Engineer: We have a 71-residue minibinder against a RES domain-containing protein from Sphingosinicella sp. BN140058.

Target: MHAAGKGALFYGLRNQTWRWDAPDGSFGLLYLGETPIASFAETLLRWPATKRDVLWSDVDKRRLAFFETSRDLNLAQLHGSGVAAFGVQPEALAGTSYDECQAITAIVHDKSNLDGIRYRSRFNNDEFCIALFERAGAAVNLVTEGEPIDRDWAFDVLKDGGYNLIDL

Starting binder: MMKLYMMIPSNSVFFQRKVNGKTMFIQLTREEDGDLVLTIAKPADAEELTDEEIAELFEEALRRLEELEEQ

Predicted starting complex, target first:
Amino acid sequence: MHAAGKGALFYGLRNQTWRWDAPDGSFGLLYLGETPIASFAETLLRWPATKRDVLWSDVDKRRLAFFETSRDLNLAQLHGSGVAAFGVQPEALAGTSYDECQAITAIVHDKSNLDGIRYRSRFNNDEFCIALFERAGAAVNLVTEGEPIDRDWAFDVLKDGGYNLIDL
Amino acid sequence: MMKLYMMIPSNSVFFQRKVNGKTMFIQLTREEDGDLVLTIAKPADAEELTDEEIAELFEEALRRLEELEEQ
Repeated sequence: MHAAGKGALFYGLRNQTWRWDAPDGSFGLLYLGETPIASFAETLLRWPATKRDVLWSDVDKRRLAFFETSRDLNLAQLHGSGVAAFGVQPEALAGTSYDECQAITAIVHDKSNLDGIRYRSRFNNDEFCIALFERAGAAVNLVTEGEPIDRDWAFDVLKDGGYNLIDL
Repeated sequence: MMKLYMMIPSNSVFFQRKVNGKTMFIQLTREEDGDLVLTIAKPADAEELTDEEIAELFEEALRRLEELEEQ
């Protein structure tokens, strides 16, 4: 019953599938957006964003949940000057190879008491995501367990970001 | 206080429980081959769950997943 977190967006624990995952699978992360659109980008939008079409059928398969923090989160800021502090080129943070990001994750997790990593969403430069370490799970409370995504809302949100919602 | 968001796949349920005073997150996913994958995320300092506790979480997760699948 206790399985590896294959294919899960929650506490991706073991197989180096996600950008910030532990390279050795020794700890898990929860991938969160600071806005609903940031969470869309984390699962639905490809990087680099050469295609601007998003299928409604892909969105309709999902539900939107949200959390509230119970305390301030202490996060490694992997954006702006923080990128340079880790000696990382910005393209590595958005590229198809996750090795450099996963190496950073291991250092942050093992050498600090930080709760996770904050980074720019693939959606745009003004939206942020958090990879929250499993050890900090008590700092967030699930408020909704997932609501169906309204099609008109999704259309408006994606359009604001320059994407087209396609209903085939 | 800050709001954070997550998209949940249609083949999964995700919920929160407090077990022995520690907050835990539970996910149950039905994969394409029909296998069920239960993931329990807990703080590093949380006690190991007993088999009975795991079974209770699994039963609740399965109930939620089957209810979702009926919609």

How does it sit?

Analyst: Every structure and binding outcome here is a prediction from modeled complexes, not a measurement. The binder's first strand pairs through backbone hydrogen bonds with the target strand spanning Arg63 to Thr69. Neighboring binder strands cover target Phe67, Val140 and Leu142, while the binder's helix reaches target Glu145.

Engineer: In the first trial, does Met6→Leu + Ala41→Glu sacrifice binding strength?

Analyst: No, predicted strength is preserved, and the starting design stays. Leu6 keeps methionine's backbone pairing and its packing on target Leu32 and Phe67. Glu41 brings negative charge near target Glu134, with no evident net cost.

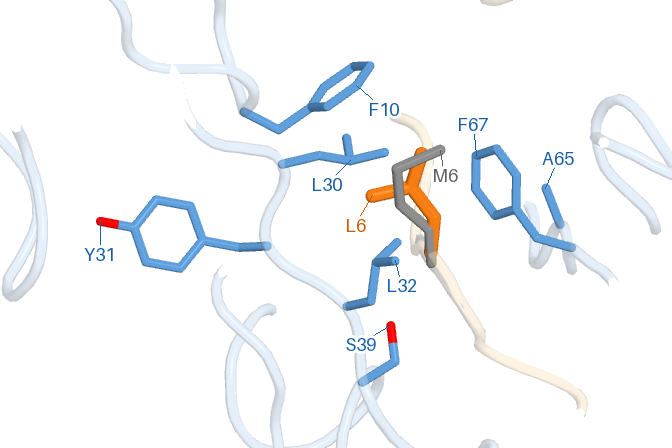
Met6→Leu near target Leu30, Leu32 and Phe67, with the old side chain gray, the new one orange and target residues blue. Only one of the repeated predictions is pictured each time, with dashes for its possible hydrogen bonds; the description keeps to bonds found in a majority of the models.

Engineer: What's the verdict on Tyr5→Trp + Gln27→Met + Ala41→Met?

Analyst: Favorable: stronger predicted binding, making this the best design so far. Trp5 lays a broader ring on target Thr35, Pro36, Leu64 and Phe66, which tyrosine also touched. Met41 leaves target Tyr11 for Leu30 and Glu134, while Met27 only grazes the target. Extra nonpolar coverage may help, but no substitution earns individual credit.

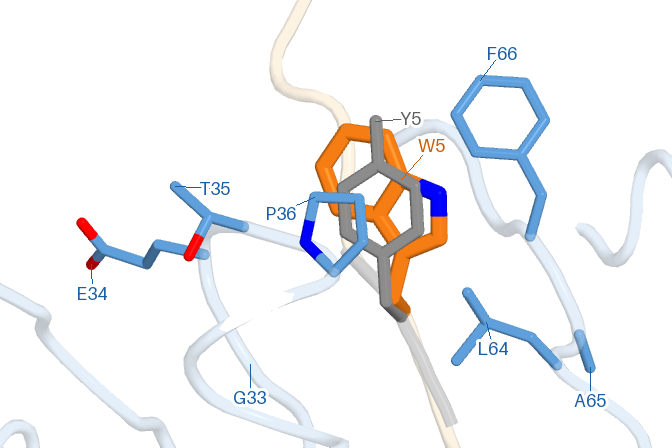
Tyr5→Trp near target Pro36, Leu64 and Phe66.

Engineer: Does Leu4→Ile + Phe14→Leu make a better or a worse binder?

Analyst: A worse one, by prediction. Ile4 trades target Glu34 and Ile130 for Phe67 and Val140. Binder Phe14 spanned target Leu30, Phe67 and Leu142; leucine reaches only Leu142, possibly leaving that hydrophobic patch underfilled.

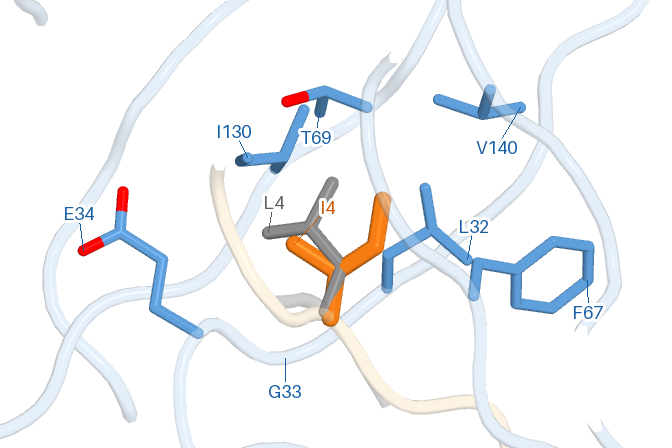
Leu4→Ile near target Leu32, Phe67 and Ile130.

Engineer: Does Lys3→Gln + Glu31→Arg improve binding?

Analyst: No, the prediction is roughly neutral, so neither is kept. Gln3 rests on target Phe66 as lysine did. Arg31 gives up the salt bridge to target Arg14, suggesting that bridge is dispensable.

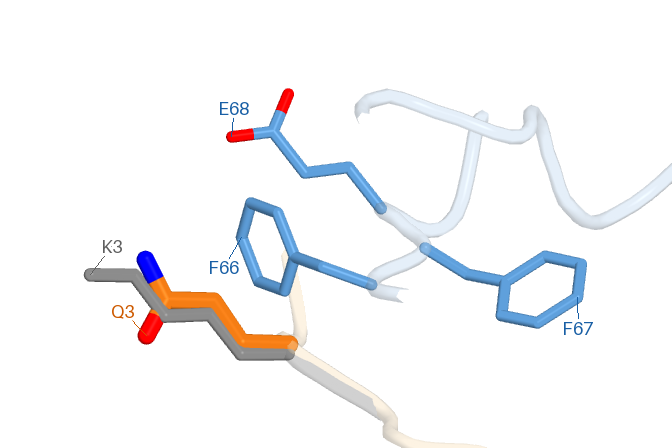
Lys3→Gln near target Phe66 and Glu68.

Engineer: Which binds more tightly, Asp35→Asn + Thr39→Tyr or the best design so far?

Analyst: Neither; they are predicted to be equivalent, so we stay put. Asn35 loses a faint contact with target Arg14. Tyr39 packs against target Phe10 and Leu13 instead of Leu9, without evident benefit.

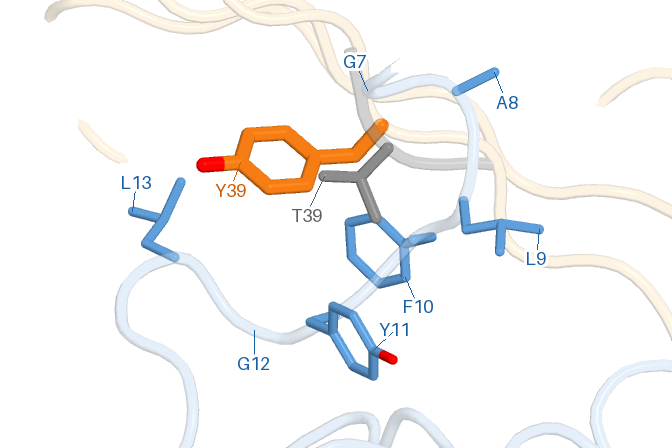
Thr39→Tyr near target Leu9, Phe10 and Leu13.

Engineer: Does Gln16→Val + Glu31→Asp cost binding strength?

Analyst: Yes, predicted strength falls. Val16 still touches target Leu142, but its side chain cannot hydrogen-bond to that backbone as glutamine's did. Asp31 loses target Arg14. Since Arg31 tolerated that loss, valine is the likelier cause.

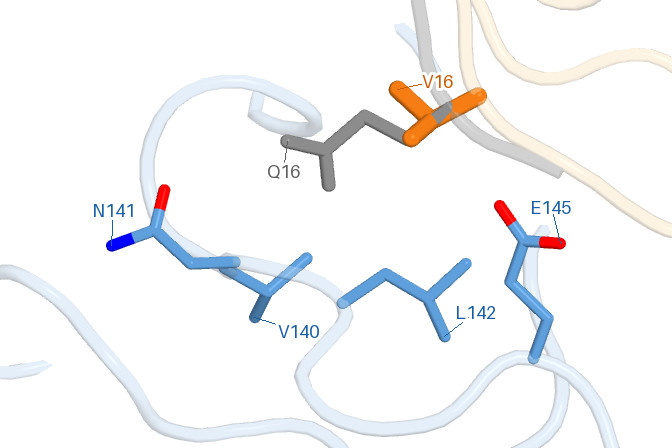
Gln16→Val near target Asn141 and Leu142.

Engineer: What's the verdict on Met2→Asn + Gln16→Ser?

Analyst: Indifferent: no real predicted change, and neither is adopted. Asn2 sheds methionine's packing but retains the backbone bonds to target Thr69. Ser16 only brushes target Leu142, so glutamine's hydrogen bond isn't essential. Perhaps a small polar group suits this exposed backbone better than valine does.

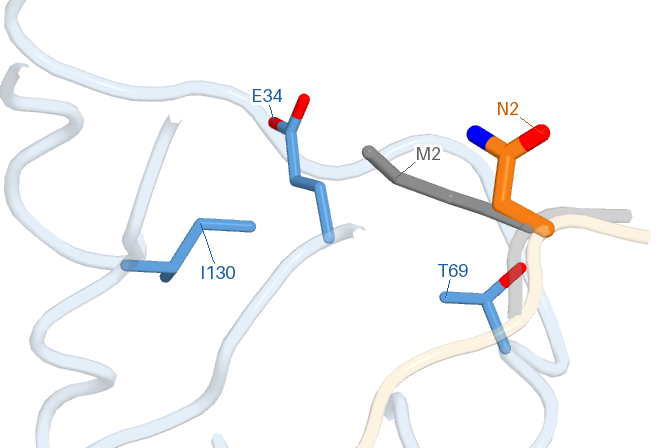
Met2→Asn near target Glu34 and Thr69.

Engineer: Is the binder better or worse with Gln16→Phe + Met41→Asn?

Analyst: Far worse, the prediction says. Phe16 leaves target Leu142 for Leu30, Phe67 and Val140, while binder Phe14 and Phe25 each lose a contact, so the ring may crowd them. Asn41 also swaps target Leu30 and Glu134 for Phe10.

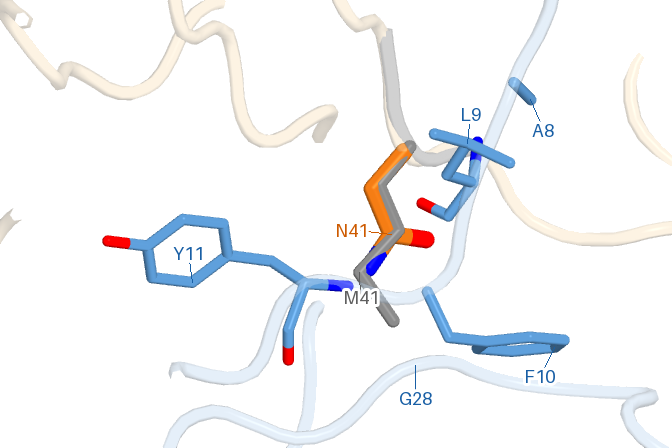
Met41→Asn near target Phe10 and Tyr11, with the old binder laid onto the new pose.

Engineer: Does Ser10→Pro + Arg64→Lys improve binding?

Analyst: Yes, in the prediction, and this becomes the best design so far. Serine touched target Lys61; proline adds Arg62 and may stiffen the binder's loop. Lys64 preserves the salt bridge to target Glu145. Either substitution could contribute.

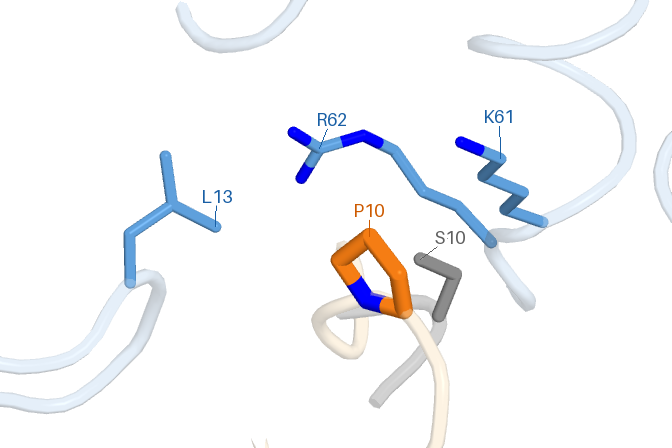
Ser10→Pro near target Lys61 and Arg62.

Engineer: Compare Met6→Glu + Phe15→Met with the best design so far: which binds more tightly?

Analyst: They look equivalent in the prediction, so neither substitution stays. Glu6 loses packing on target Leu32 and Phe67 but still pairs with Ala65, suggesting the backbone matters most here. Met15 only grazes target Glu145, where phenylalanine packed.

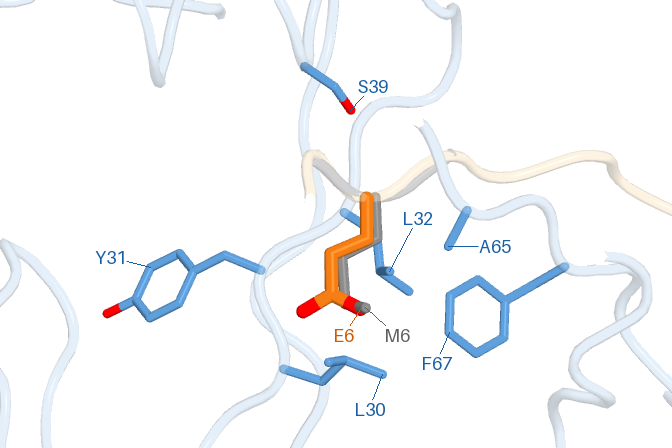
Met6→Glu near target Leu32, Ala65 and Phe67.

Engineer: Does Phe14→His + Glu31→Gln sacrifice strength?

Analyst: Yes, a great deal of predicted strength. His14 abandons target Leu30 and Phe67, hydrogen-bonding to the Gly146 backbone instead, and the binder shifts position. Gln31 loses target Arg14, a loss tolerated before. As with leucine, the replacement for binder Phe14 seems unable to cover the hydrophobic patch.

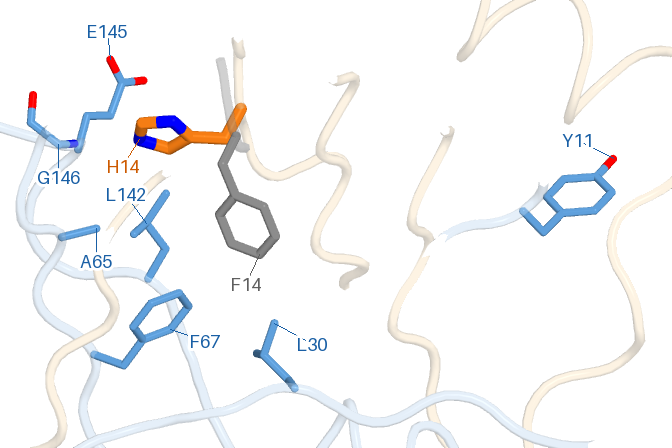
Phe14→His near target Leu30, Phe67, Leu142 and Gly146.

Engineer: What's the verdict on Phe25→Gly + Ile40→Tyr + Lys42→Tyr?

Analyst: Unfavorable: much weaker predicted binding. Gly25 forfeits the ring's packing on target Leu30, Phe67, Gly137 and Val140, probably leaving a hollow. Tyr40 gains contacts with target Leu9 and Tyr11, while Tyr42 loses a backbone hydrogen bond to target Glu134.

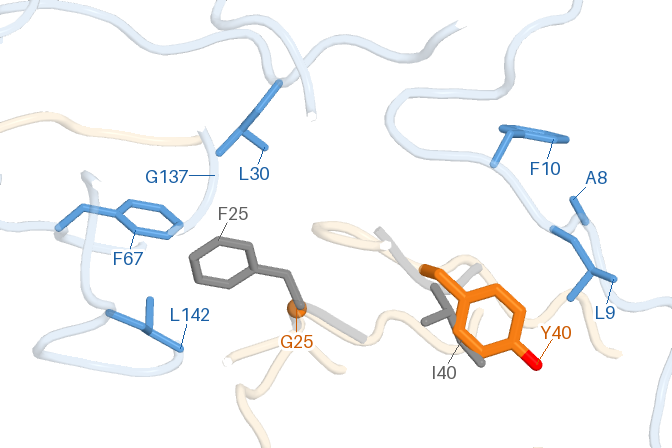
Ile40→Tyr and Phe25→Gly near target Leu9, Leu30 and Phe67.

Engineer: Does Leu4→Thr + Phe25→Gln + Lys64→Ile give a better or a worse binder?

Analyst: The prediction is a worse one. Thr4 loses target Glu34 and Ile130, Gln25 replaces hydrophobic packing with a hydrogen bond to target Gly137, and Ile64 cannot form the salt bridge. Any of these might hurt.

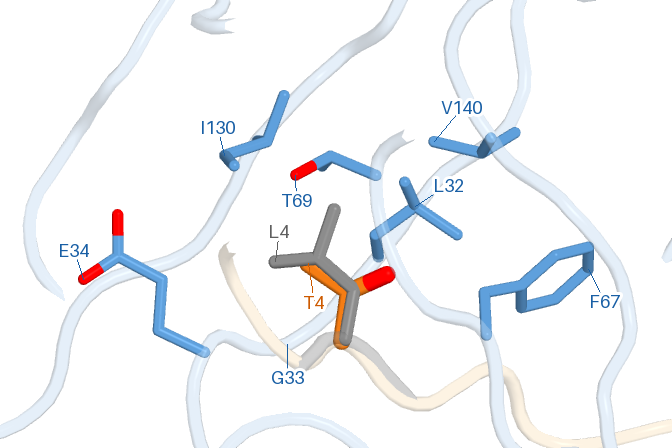
Leu4→Thr near target Leu32, Glu34 and Ile130.

Engineer: Does Met7→Phe + Lys64→Ala + Leu68→Phe improve binding?

Analyst: No, predicted binding gets worse. Phe7 keeps methionine's contacts, including target Phe40 and Ile149, and adds Leu44. Phe68 still rests on target Arg63. Ala64 loses the bridge to target Glu145, a plausible cause, though the added bulk could matter too.

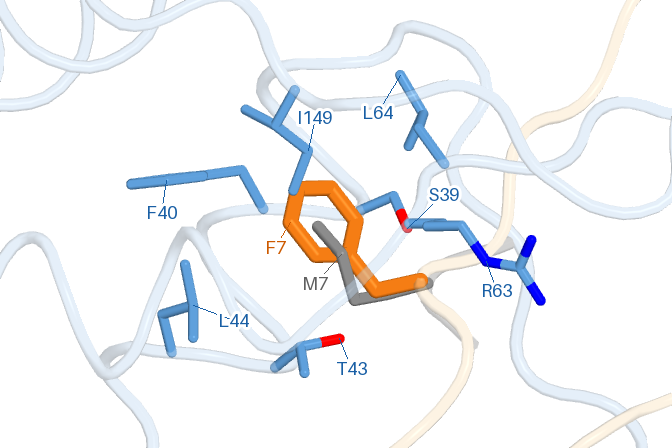
Met7→Phe near target Phe40, Leu44 and Ile149.

Engineer: Which binds more tightly, Leu4→Arg + Leu38→Tyr + Ile54→Tyr or the best design so far?

Analyst: Neither, by prediction, so nothing carries forward. Arg4 preserves leucine's contacts with target Leu32, Glu34 and Ile130; its long stem may supply reach that isoleucine and threonine lack. Tyr38 loses target Met1, and Tyr54, like the isoleucine it replaces, hardly meets the target.

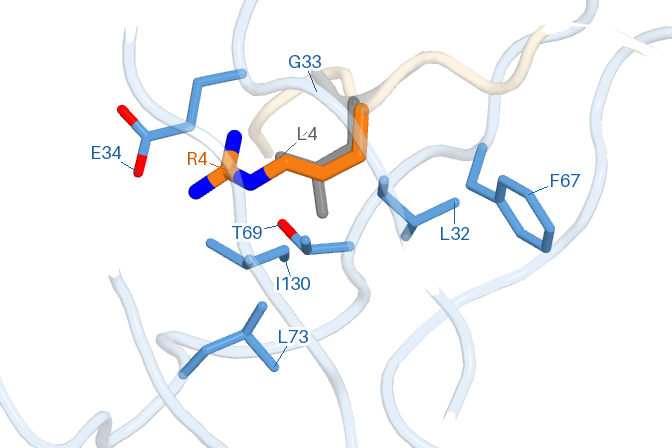
Leu4→Arg near target Leu32, Glu34 and Ile130.

Engineer: Does Gln16→Tyr + Lys64→Arg cost binding strength?

Analyst: Yes, the predicted loss is large. Tyr16 touches target Leu142 but loses glutamine's hydrogen bonds to it and Asn141. Arg64 keeps the salt bridge and was present at the start, so suspicion falls on another bulky ring at binder position 16.

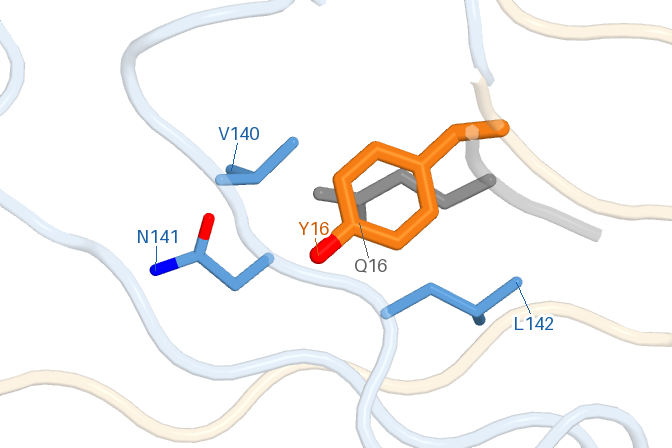
Gln16→Tyr near target Val140, Asn141 and Leu142.

Engineer: What's the verdict on Phe25→Thr + Ile40→Phe?

Analyst: Strongly unfavorable for predicted binding. Neither new side chain holds a steady target contact. Binder Ile40 had little to lose, so removing the ring from target Leu30, Phe67 and Val140 is the likelier cause.

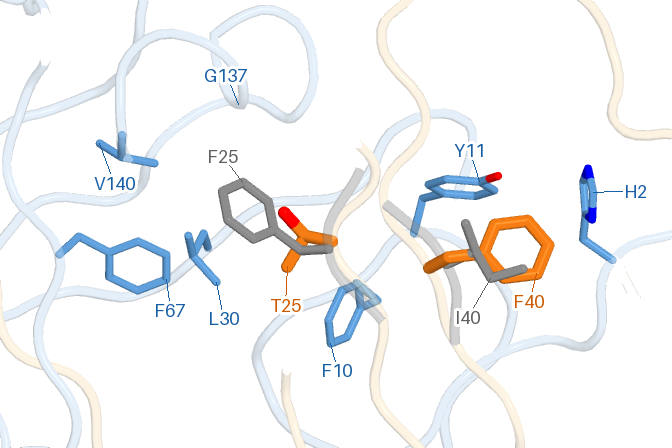
Phe25→Thr and Ile40→Phe near target Leu30, Phe67 and Val140.

Engineer: Is Phe25→Leu + Phe58→Tyr a better or a worse binder?

Analyst: Worse, as predicted here. Leu25 retains only target Phe67, suggesting that hydrophobicity without the ring's size is insufficient. Tyr58 also loses packing on target Met1.

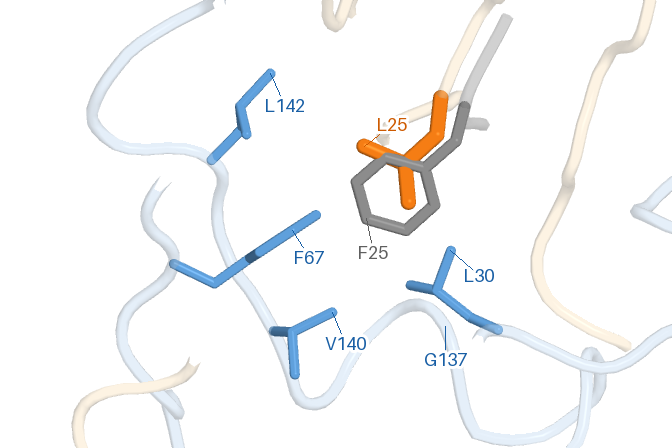
Phe25→Leu near target Leu30, Phe67 and Val140.

Engineer: Does Ile8→Val + Thr39→Glu improve binding?

Analyst: Yes, predicted binding improves, and both are kept. Val8 still pairs with target Arg63 but loses Ala65. Glu39 gives up packing on target Leu9 and lightly touches it, Phe10 and Arg14. Binder Thr23 gains target Gly137 and Ala138, but so it did in a neutral trial; the contacts don't clearly explain the improvement.

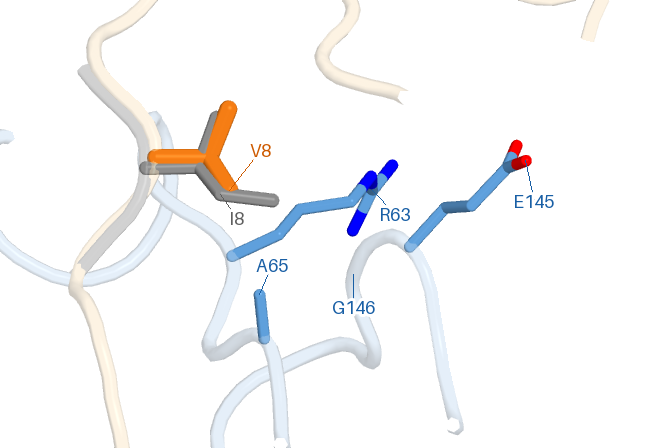
Ile8→Val near target Arg63 and Ala65.

Engineer: Which design is best overall?

Analyst: That one, predicted to bind far better than the start. It carries Tyr5→Trp + Ile8→Val + Ser10→Pro + Gln27→Met + Thr39→Glu + Ala41→Met + Arg64→Lys, and its modeled interface is confident.

Final binder: MMKLWMMVPPNSVFFQRKVNGKTMFIMLTREEDGDLVLEIMKPADAEELTDEEIAELFEEALRKLEELEEQ

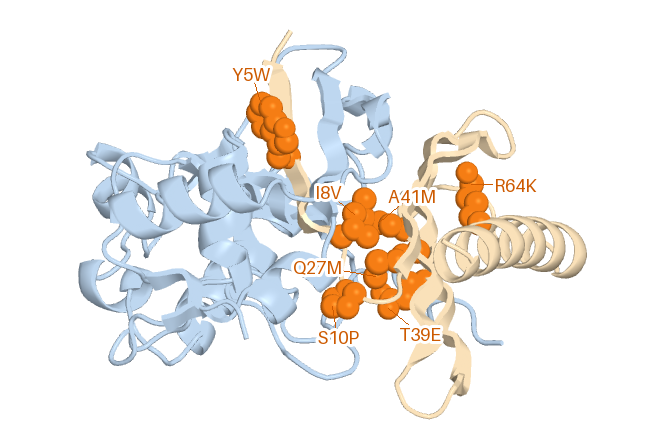
The final complex, with the target pale blue, the binder pale orange and side chains that differ from the start as orange spheres.

Engineer: So what does this target want from a binder?

Analyst: Substitutions came in groups, so individual preferences are inferences. The predictions favor a strand paired along target Arg63 to Thr69, with a long side chain at binder position 4, tryptophan at 5 and methionine at 7, followed by Val8 and Pro10. Binder positions 2, 3 and 6 appear more forgiving.

They also favor binder Phe14 and Phe25 covering the hydrophobic patch around target Leu30 and Phe67, with Met41 alongside. Binder position 16 suits a polar residue such as glutamine or serine, and position 64 a positive charge facing target Glu145. The predictions argue against shrinking either phenylalanine, putting valine or an aromatic ring at 16, placing a beta-branched side chain at 4, or removing the charge at 64.